The starting design was an antibody Fv, a heavy-chain and a light-chain variable domain, set against the biopolymer transporter ExbD from an Acidobacteriota bacterium. Nothing was tested at the bench: all structures and effects on binding were model predictions. Residues are numbered sequentially along each chain, not by an antibody scheme.

Target: MIRDDVVVIQVLADGTLRINQEPVSWERLGNRIEEVFKLRATRVAFIRGDGAVEFGVVAKVIDVMHTSGIASVGLLTPDLEKGLGQF

Starting design: VH: QVQLVQSGGGLVQPGGSLRVSCAASGFTFSRFNMDWVRQAPGKGFEWVGRSRAKVFFYTTEYAASVRGRFTISRHTSEDLLYLELNTVKTEDTAVYFCARIVYRLRKDTFGIIGLDIWGQGTMVTVSS VL: DIQMTQSPSSVSASVGDRVIITCRASQGIDSSLAWYQQKPGRAPRLLIYDASNLHSGVPSRFSGRGSGTEFTLTINSLQPEDFATYYCQQSFSAPSTFGGGTKVEIK

Computed backbone of the complex, before any changes:
């Protein structure tokens, strides 16, 4: 089954990572990304970070995503969330 | 006033090409994913393809039945959505609709929830 | 692909009747289902999204229920303007797919 939703990777304030509400370790992140995108129609990911998250942590997630074959990565800011065409 | 106004269409021979256009007004076109959906005479609907919003890097997706033959694109400065039908078959005869996708951002995903604005439809007839 | 099966294919009804239309998915789609109304020669109109949420401007006599594989659209007191064909659509799995439609016609 190929899902038609868009993946959001969460970086919490304490530096922990989640995909689909499930925690993922840094060492497993690349494998988890490959698993998730194998079954996705949209090969674009967003990173949502808590406001205090360091840029270096976000950059590390982006690097893992690129090495896992996901070249199109965006940051999901509060302003972007509000600007998406929602009801 | 939010609207989608379509143009183009008509009669085309098998193997030929045709372009259908969809003009958006009353909303920020670049912020919305857009679908092409077709309805054969007297039949239901078939999803044809998608043009994703700027935030999704304007990526496209196609139904298997048209992949490699149809092209979806945007003229971003003119708020136009295009569907180019190439190498057409009689099975491609339908009314083609452009439609605006709305979605809801949920905690961990963006979910597509429906097509809230539709163009008026453009008839394409593939016949010898 | 997820197949969407609508029943009945048509129904004859009178003004004031309750009409119930069923949509079944071949696989679970959570609540990712929309309902549309289409009149002849016209574009469809979104009625219900996420299985049960009424779209803006849609009369409250329309309601939707269901999750997983079984969904219903109910028109609680049929009005003259409700004679149309109704379609469900899933957007859970690519490609998005539609039901075959249910024509509601005057008895």
């Amino acid at each position: 089954m190929i899902r038609d939703d868009v993946v959001v990777i969460q970086v919490l304030a304490d530096g922990t990572l989640r995909i689909n509400q499930e925690p993922v370790s840094w060492e497993r992140l690349g494998n988890r990304i490959e698993e998730v995108f194998k079954l996705r129609a949209t090969r674009v990911a967003f990173i949502r970070g808590d406001g205090a998250v360091e840029f270096g942590v976000v950059a590390k997630v982006i690097d893992v995503m690129h090495t896992s074959g996901i070249a199109s990565v965006g940051l999901l800011t509060p302003d972007l969330e509000k600007g998406l065409g929602q009801f | 006033q939010v609207q989608l106004v379509q143009s183009g269409g008509g009669l085309v021979q098998p193997g030929g090409s045709l372009r259908v256009s969809c003009a958006a007004s009353g909303f920020t076109f670049s912020r919305f994913n857009m679908d092409w959906v077709r309805q054969a005479p007297g039949k239901g609907f078939e999803w044809v393809g998608r043009s994703r919003a700027k935030v999704f890097f304007y990526t496209t997706e196609y139904a298997a039945s048209v992949r490699g033959r149809f092209t979806i694109s945007r003229h971003t400065s003119e708020d136009l959505l295009y569907l180019e039908l190439n190498t057409v078959k009689t099975e491609d005869t339908a009314v083609y609709f452009c439609a605006r996708i709305v979605y809801r951002l949920r905690k961990d995903t963006f979910g597509i929830i429906g097509l809230d604005i539709w163009g008026q439809g453009t008839m394409v007839t593939v016949s010898s | 692909d997820i197949q969407m099966t609508q029943s009945p294919s048509s129904v004859s009804a009178s003004v004031g009747d309750r009409v119930i239309i069923t949509c079944r998915a071949s696989q679970g789609i959570d609540s990712s289902l929309a309902w549309y109304q289409q009149k002849p020669g016209r574009a469809p109109r979104l009625l219900i999204y996420d299985a049960s949420n009424l779209h803006s401007g849609v009369p409250s006599r329309f309601s939707g229920r269901g999750s997983g594989t079984e969904f219903t659209l109910t028109i609680n007191s049929l009005q003259p303007e409700d004679f149309a064909t109704y379609y469900c659509q899933q957007s859970f799995s690519a490609p998005s797919t539609f039901g075959g439609g249910t024509k509601v016609e005057i008895k």

Heavy-chain CDR-H3 lay along a target strand, with Phe110 against its hydrophobic side chains and Asp108 beside a polar patch. CDR-H2 covered the target's Thr42, Val44 and Phe46. Light-chain CDR-L3 held the target's N-terminus, where heavy-chain Arg50 formed a salt bridge with Asp4. Each round made one mutation in the template, meaning the best design so far.

Round 1 tried heavy-chain F110P in CDR-H3. Phe110 shared a backbone hydrogen bond with the target's Val6 and rested against Val6, Val8, Phe46, Leu76 and Leu84. When it came to this mutation, predicted binding got far worse. The variant could not be placed reliably on the target. Proline lacks an amide hydrogen and restricts the backbone, so it probably disrupted the pairing with the strand.

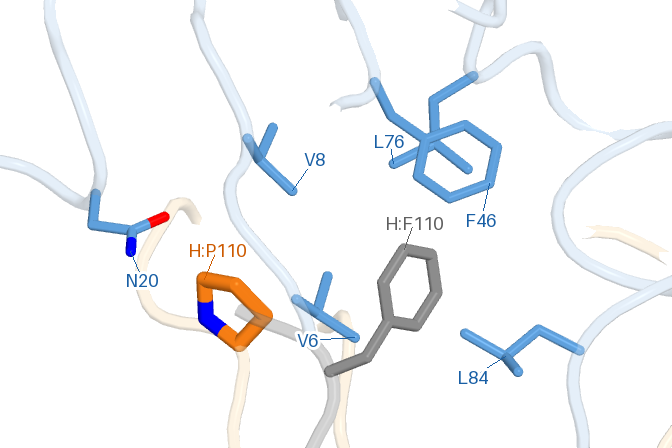
Heavy-chain F110P, with the old side chain in gray, the new one in orange and target residues, including Val6, Val8 and Phe46, in blue. Each close-up shows one of several predicted models, with close polar atoms joined by dashes; the text counts only contacts that most of the models share.

Round 2 made heavy-chain I113F, at a CDR-H3 residue that leaned on the target's Phe87. The variant's predicted binding paralleled the template's. Phe113 held no lasting contact, while heavy-chain Asp108 gained a hydrogen bond to the backbone of target Asn20. The original contact was apparently dispensable.

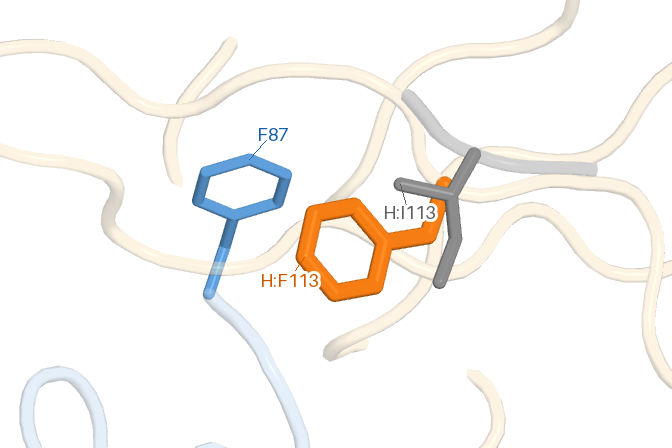
Heavy-chain I113F beside target Phe87.

Round 3 turned to CDR-H2 with heavy-chain V55Y. Val55 touched the target's Phe46 and Leu80. The modeled complex suggested little change in binding. Tyr55 kept only Leu80, but new contacts appeared elsewhere, including a salt bridge from heavy-chain Arg31 to target Asp79. Gains and losses may have cancelled.

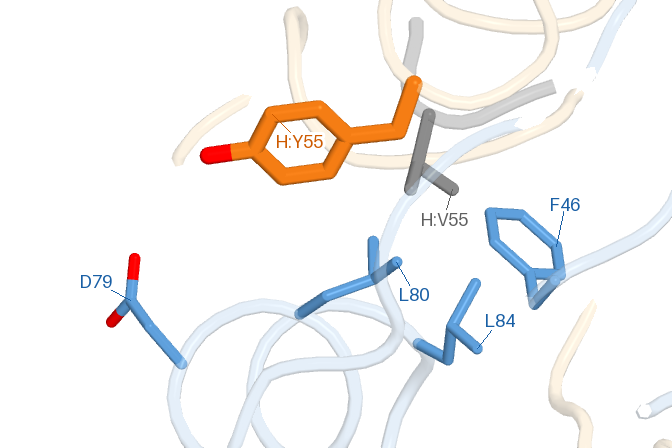
Heavy-chain V55Y with target Phe46, Asp79 and Leu80.

Round 4 tested heavy-chain Y103P in CDR-H3, where Tyr103 only grazed the target's Leu84, Gly85 and Gln86. As far as predicted binding went, the mutation was severely detrimental. No trustworthy arrangement of the complex emerged. With so little contact to lose, the likely cause was proline distorting the loop.

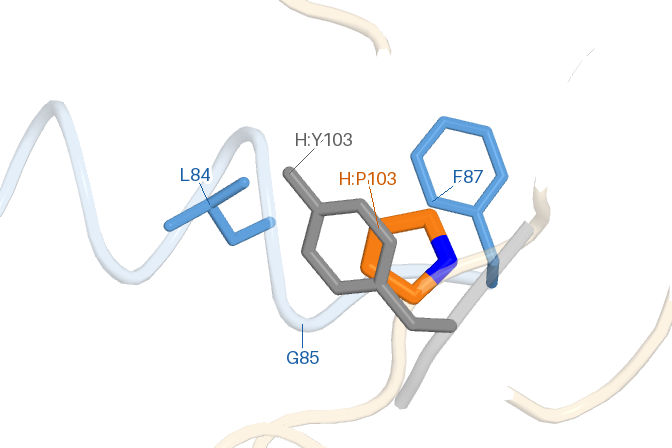
Heavy-chain Y103P near target Leu84, Gly85 and Phe87.

Round 5 brought heavy-chain I112V, shortening a CDR-H3 side chain that lay against the target's Asp4. With it, the binder was predicted to rank alongside the template. Val112 scarcely reached Asp4, but a hydrocarbon touching a charged residue had probably contributed little anyway.

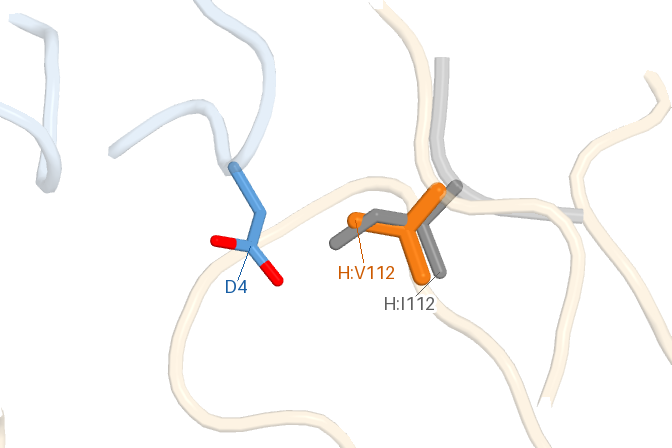
Heavy-chain I112V beside target Asp4.

Round 6 introduced heavy-chain L105S in CDR-H3. Leu105 sat against Glu81, in a target helix. This variant was predicted to bind far more loosely, and its position on the target became uncertain. The lost contact alone hardly explains that, though leucine's bulk may have supported the loop in a way that small, polar serine could not.

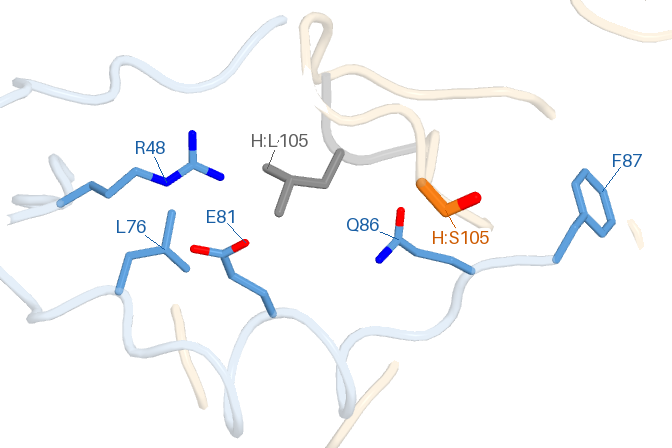
Heavy-chain L105S laid onto the template's pose, with target Arg48, Leu76 and Glu81.

Round 7 tried heavy-chain Y103W, replacing the tyrosine that skimmed target residues Leu84 to Gln86. Predicted binding stayed about where it was. Trp103 made backbone hydrogen bonds with Leu84 and Gly85 and reached Val6, which heavy-chain Phe110 stopped touching. The larger ring seemed to redistribute contact without adding much.

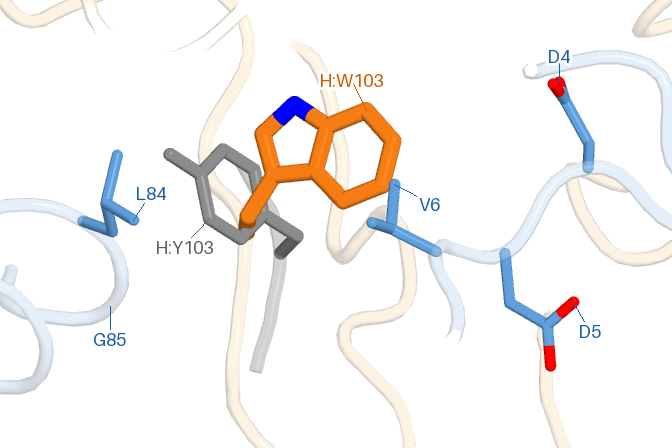
Heavy-chain Y103W with target Val6, Leu84 and Gly85.

Round 8 made heavy-chain Y103R at the same lightly engaged tyrosine. The variant's predicted binding outperformed the template's, and it became the new template. Arg103 hydrogen-bonded to the backbone of target Asp4, bonded to Gln86 through its own backbone and lay against Phe87. CDR-H2 gave up some contacts, including the hydrogen bond from heavy-chain Arg52 to target Thr42. Arginine's long, flexible side chain probably helped by linking the two ends of the target, offering a hydrogen-bond donor at a reach the rings could not match.

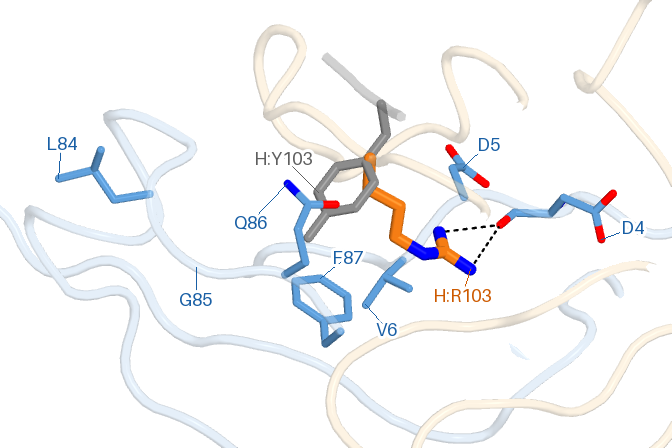
Heavy-chain Y103R with target Asp4, Gln86 and Phe87.

Round 9 moved to light-chain F92Y in CDR-L3. Phe92 rested on the target's Met1 and Arg3 and shared a backbone hydrogen bond with Asp4. The modeled complex suggested that the mutation loosened binding. Tyr92 kept those contacts and added a hydrogen bond to Arg3, while heavy-chain Phe110 lost target Val8. The local contacts do not explain the decline, though the distant loss may have contributed.

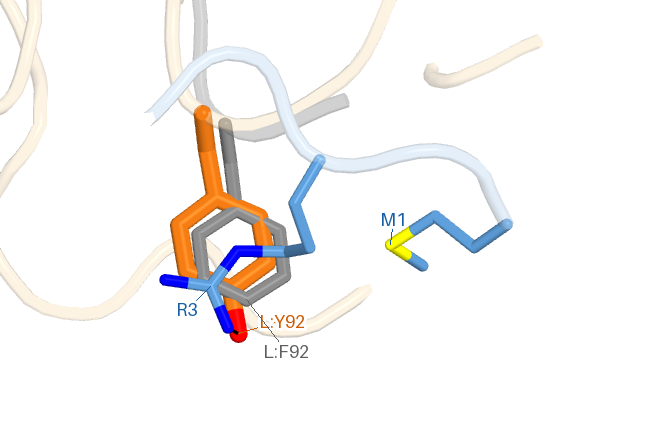
Light-chain F92Y with target Met1 and Arg3.

Round 10 tested heavy-chain D108N. In the current template, Asp108 touched the target's Asn20 and Gln21 and hydrogen-bonded to the backbones of Val8 and Gln21. For predicted binding, the mutation was detrimental. Asn108 merely brushed Asn20 and Gln21, and the hydrogen bonds were gone. Since the two side chains are similar in shape, the charge or acceptor oxygens of aspartate probably mattered.

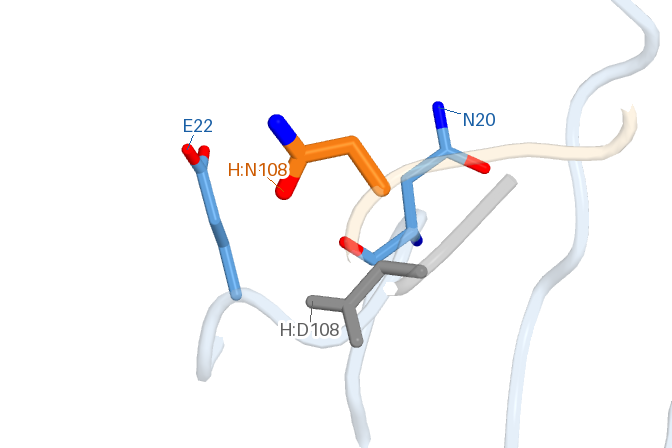
Heavy-chain D108N near target Asn20 and Glu22, with the template laid onto the new pose.

Round 11 introduced heavy-chain F56M in CDR-H2, where Phe56 now touched the target's Val6, Thr42, Val44 and Phe87. With methionine, the binder was predicted to rank below the template. Met56 retained only Val44 and Phe87, and heavy-chain Ile112 lost target Asp4. A flexible chain presumably covered this surface less well than the flat ring, with nothing locally to compensate.

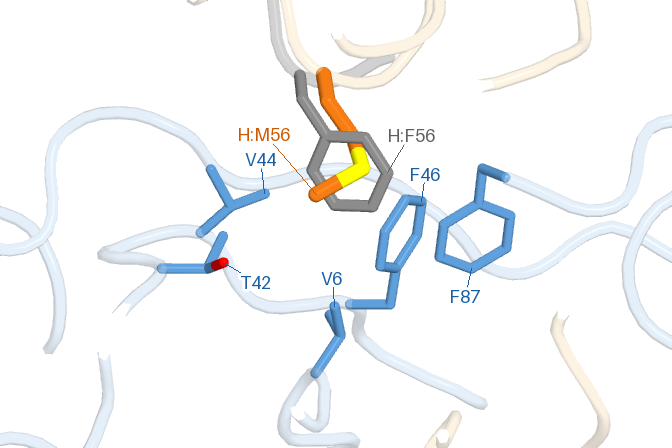
Heavy-chain F56M with target Val6, Thr42, Val44 and Phe87, the template laid onto the new pose.

Round 12 replaced the same ring, and its largely hydrophobic contacts, through heavy-chain F56Q. This variant was predicted to bind much like the template, which was retained. Gln56 touched only target Thr42 but hydrogen-bonded to it, while heavy-chain Arg31 and Phe57 gained target Gln86 and Ala71, respectively. These additions plausibly offset the lost packing.

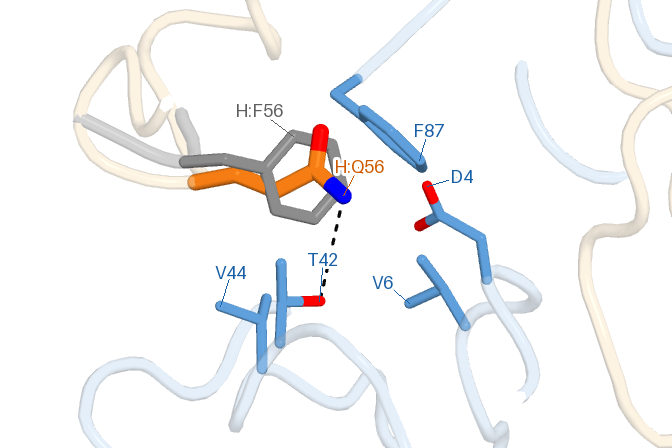
Heavy-chain F56Q with target Val6, Thr42 and Val44.

Round 13 tried heavy-chain F56W, enlarging the ring that sat among target Val6, Thr42, Val44 and Phe87. Predicted binding got far worse. No dependable docking was found, so the cause is uncertain, but the indole may have been too bulky for the space.

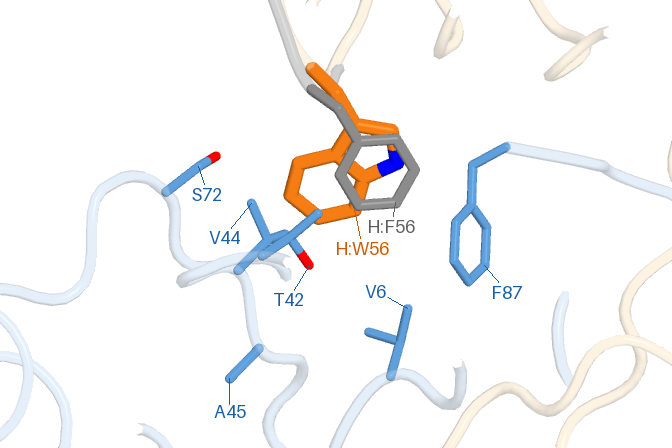
Heavy-chain F56W laid onto the template's pose, with target Val6, Thr42, Val44 and Phe87.

Round 14 made heavy-chain F110L. Phe110 still paired with the backbone of target Val6, and now touched Val8, Phe46, Leu76, Leu80 and Phe87. The variant's predicted binding surpassed the template's, and the mutation was carried forward. Leu110 kept the backbone bond and nestled against Val6, Val8, Phe46 and Leu76. Among other gains, heavy-chain Arg103 reached target Val6 and heavy-chain Asp108 formed a salt bridge with target Arg18. Leucine, which unlike proline leaves the backbone free to pair, probably let the loop seat better by being smaller than phenylalanine.

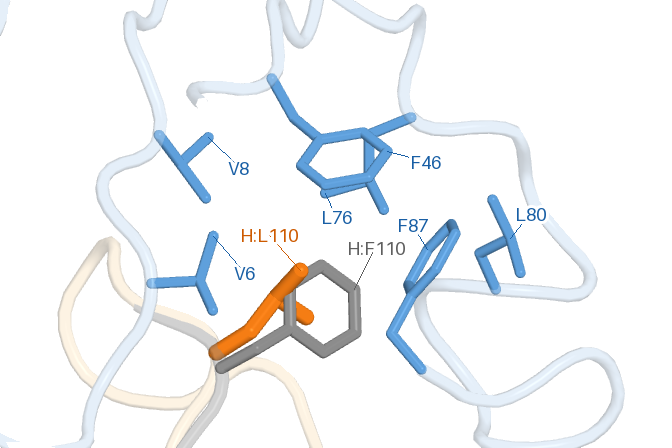
Heavy-chain F110L with target Val6, Val8, Phe46 and Leu76.

Round 15 tested heavy-chain D108L. Besides its salt bridge with target Arg18, Asp108 hydrogen-bonded to Gln10 and the Gln21 backbone and touched Asn20. The modeled complex suggested that binding loosened greatly. Leu108 lay against Gln10, Arg18 and Gln21 but could make none of those polar bonds. Together with the asparagine result, this pointed to a site that prefers a carboxylate.

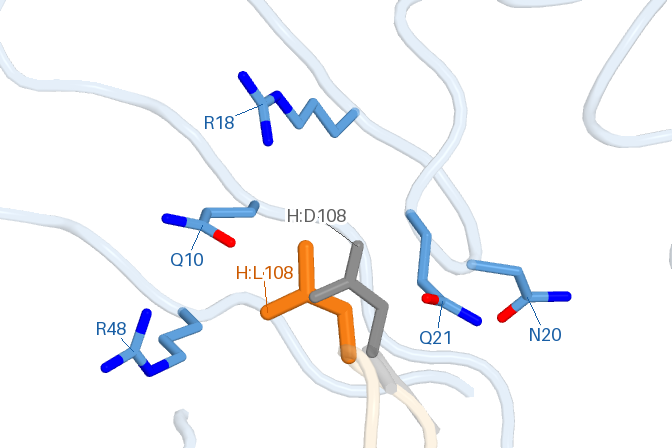
Heavy-chain D108L with target Gln10, Arg18, Asn20 and Gln21.

Round 16 brought heavy-chain F56N, with Phe56 now touching the target's Val6, Val44 and Phe87. In terms of predicted binding, it was strongly detrimental. Asn56 kept only Val44, and losses elsewhere included the bond from heavy-chain Asp108 to target Gln10. One carbon shorter than glutamine, asparagine perhaps could neither reach Thr42 nor replace the ring's packing, although it was tested on a different template.

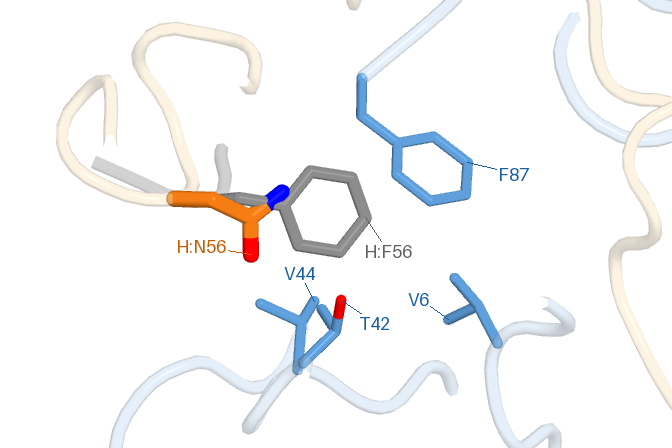
Heavy-chain F56N with target Val6, Thr42, Val44 and Phe87.

The best design overall carried heavy-chain Y103R/F110L. It was predicted to bind far better than the starting design, with moderate confidence in the modeled interface.

Final design: VH: QVQLVQSGGGLVQPGGSLRVSCAASGFTFSRFNMDWVRQAPGKGFEWVGRSRAKVFFYTTEYAASVRGRFTISRHTSEDLLYLELNTVKTEDTAVYFCARIVRRLRKDTLGIIGLDIWGQGTMVTVSS VL: DIQMTQSPSSVSASVGDRVIITCRASQGIDSSLAWYQQKPGRAPRLLIYDASNLHSGVPSRFSGRGSGTEFTLTINSLQPEDFATYYCQQSFSAPSTFGGGTKVEIK

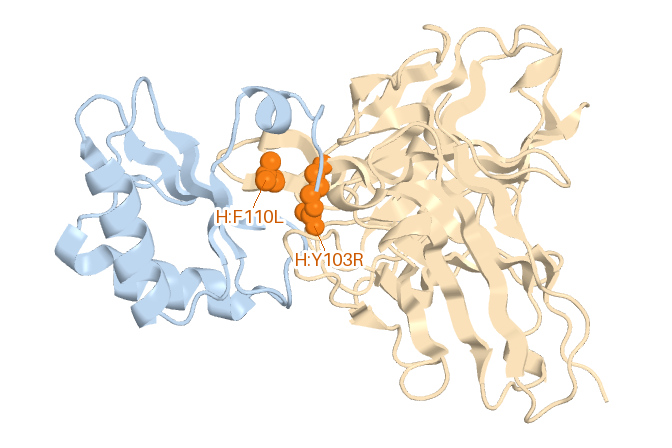
The final complex, with the target in pale blue, the binder in pale orange and the side chains that differ from the start as orange spheres.

For this target, the predictions favored an interface carried mainly by heavy-chain CDR-H3. Position 110 did best with a medium-sized hydrophobic side chain facing the target's Val6, Val8, Phe46 and Leu76, and a backbone able to pair with Val6. Position 103 favored arginine, spanning target Asp4 and Phe87. Position 108 favored aspartate against target Gln10, Arg18 and Gln21, and position 105 preferred leucine to serine.

Outside that loop, heavy-chain position 56 suited phenylalanine, or glutamine bonded to target Thr42, and light-chain position 92 preferred phenylalanine to tyrosine. Heavy-chain positions 55, 112 and 113 tolerated the substitutions tried without predicted gain. The heavy-chain changes to avoid, according to the predictions, were proline at 103 or 110, serine at 105, loss of the charge at 108, and methionine, asparagine or tryptophan at 56.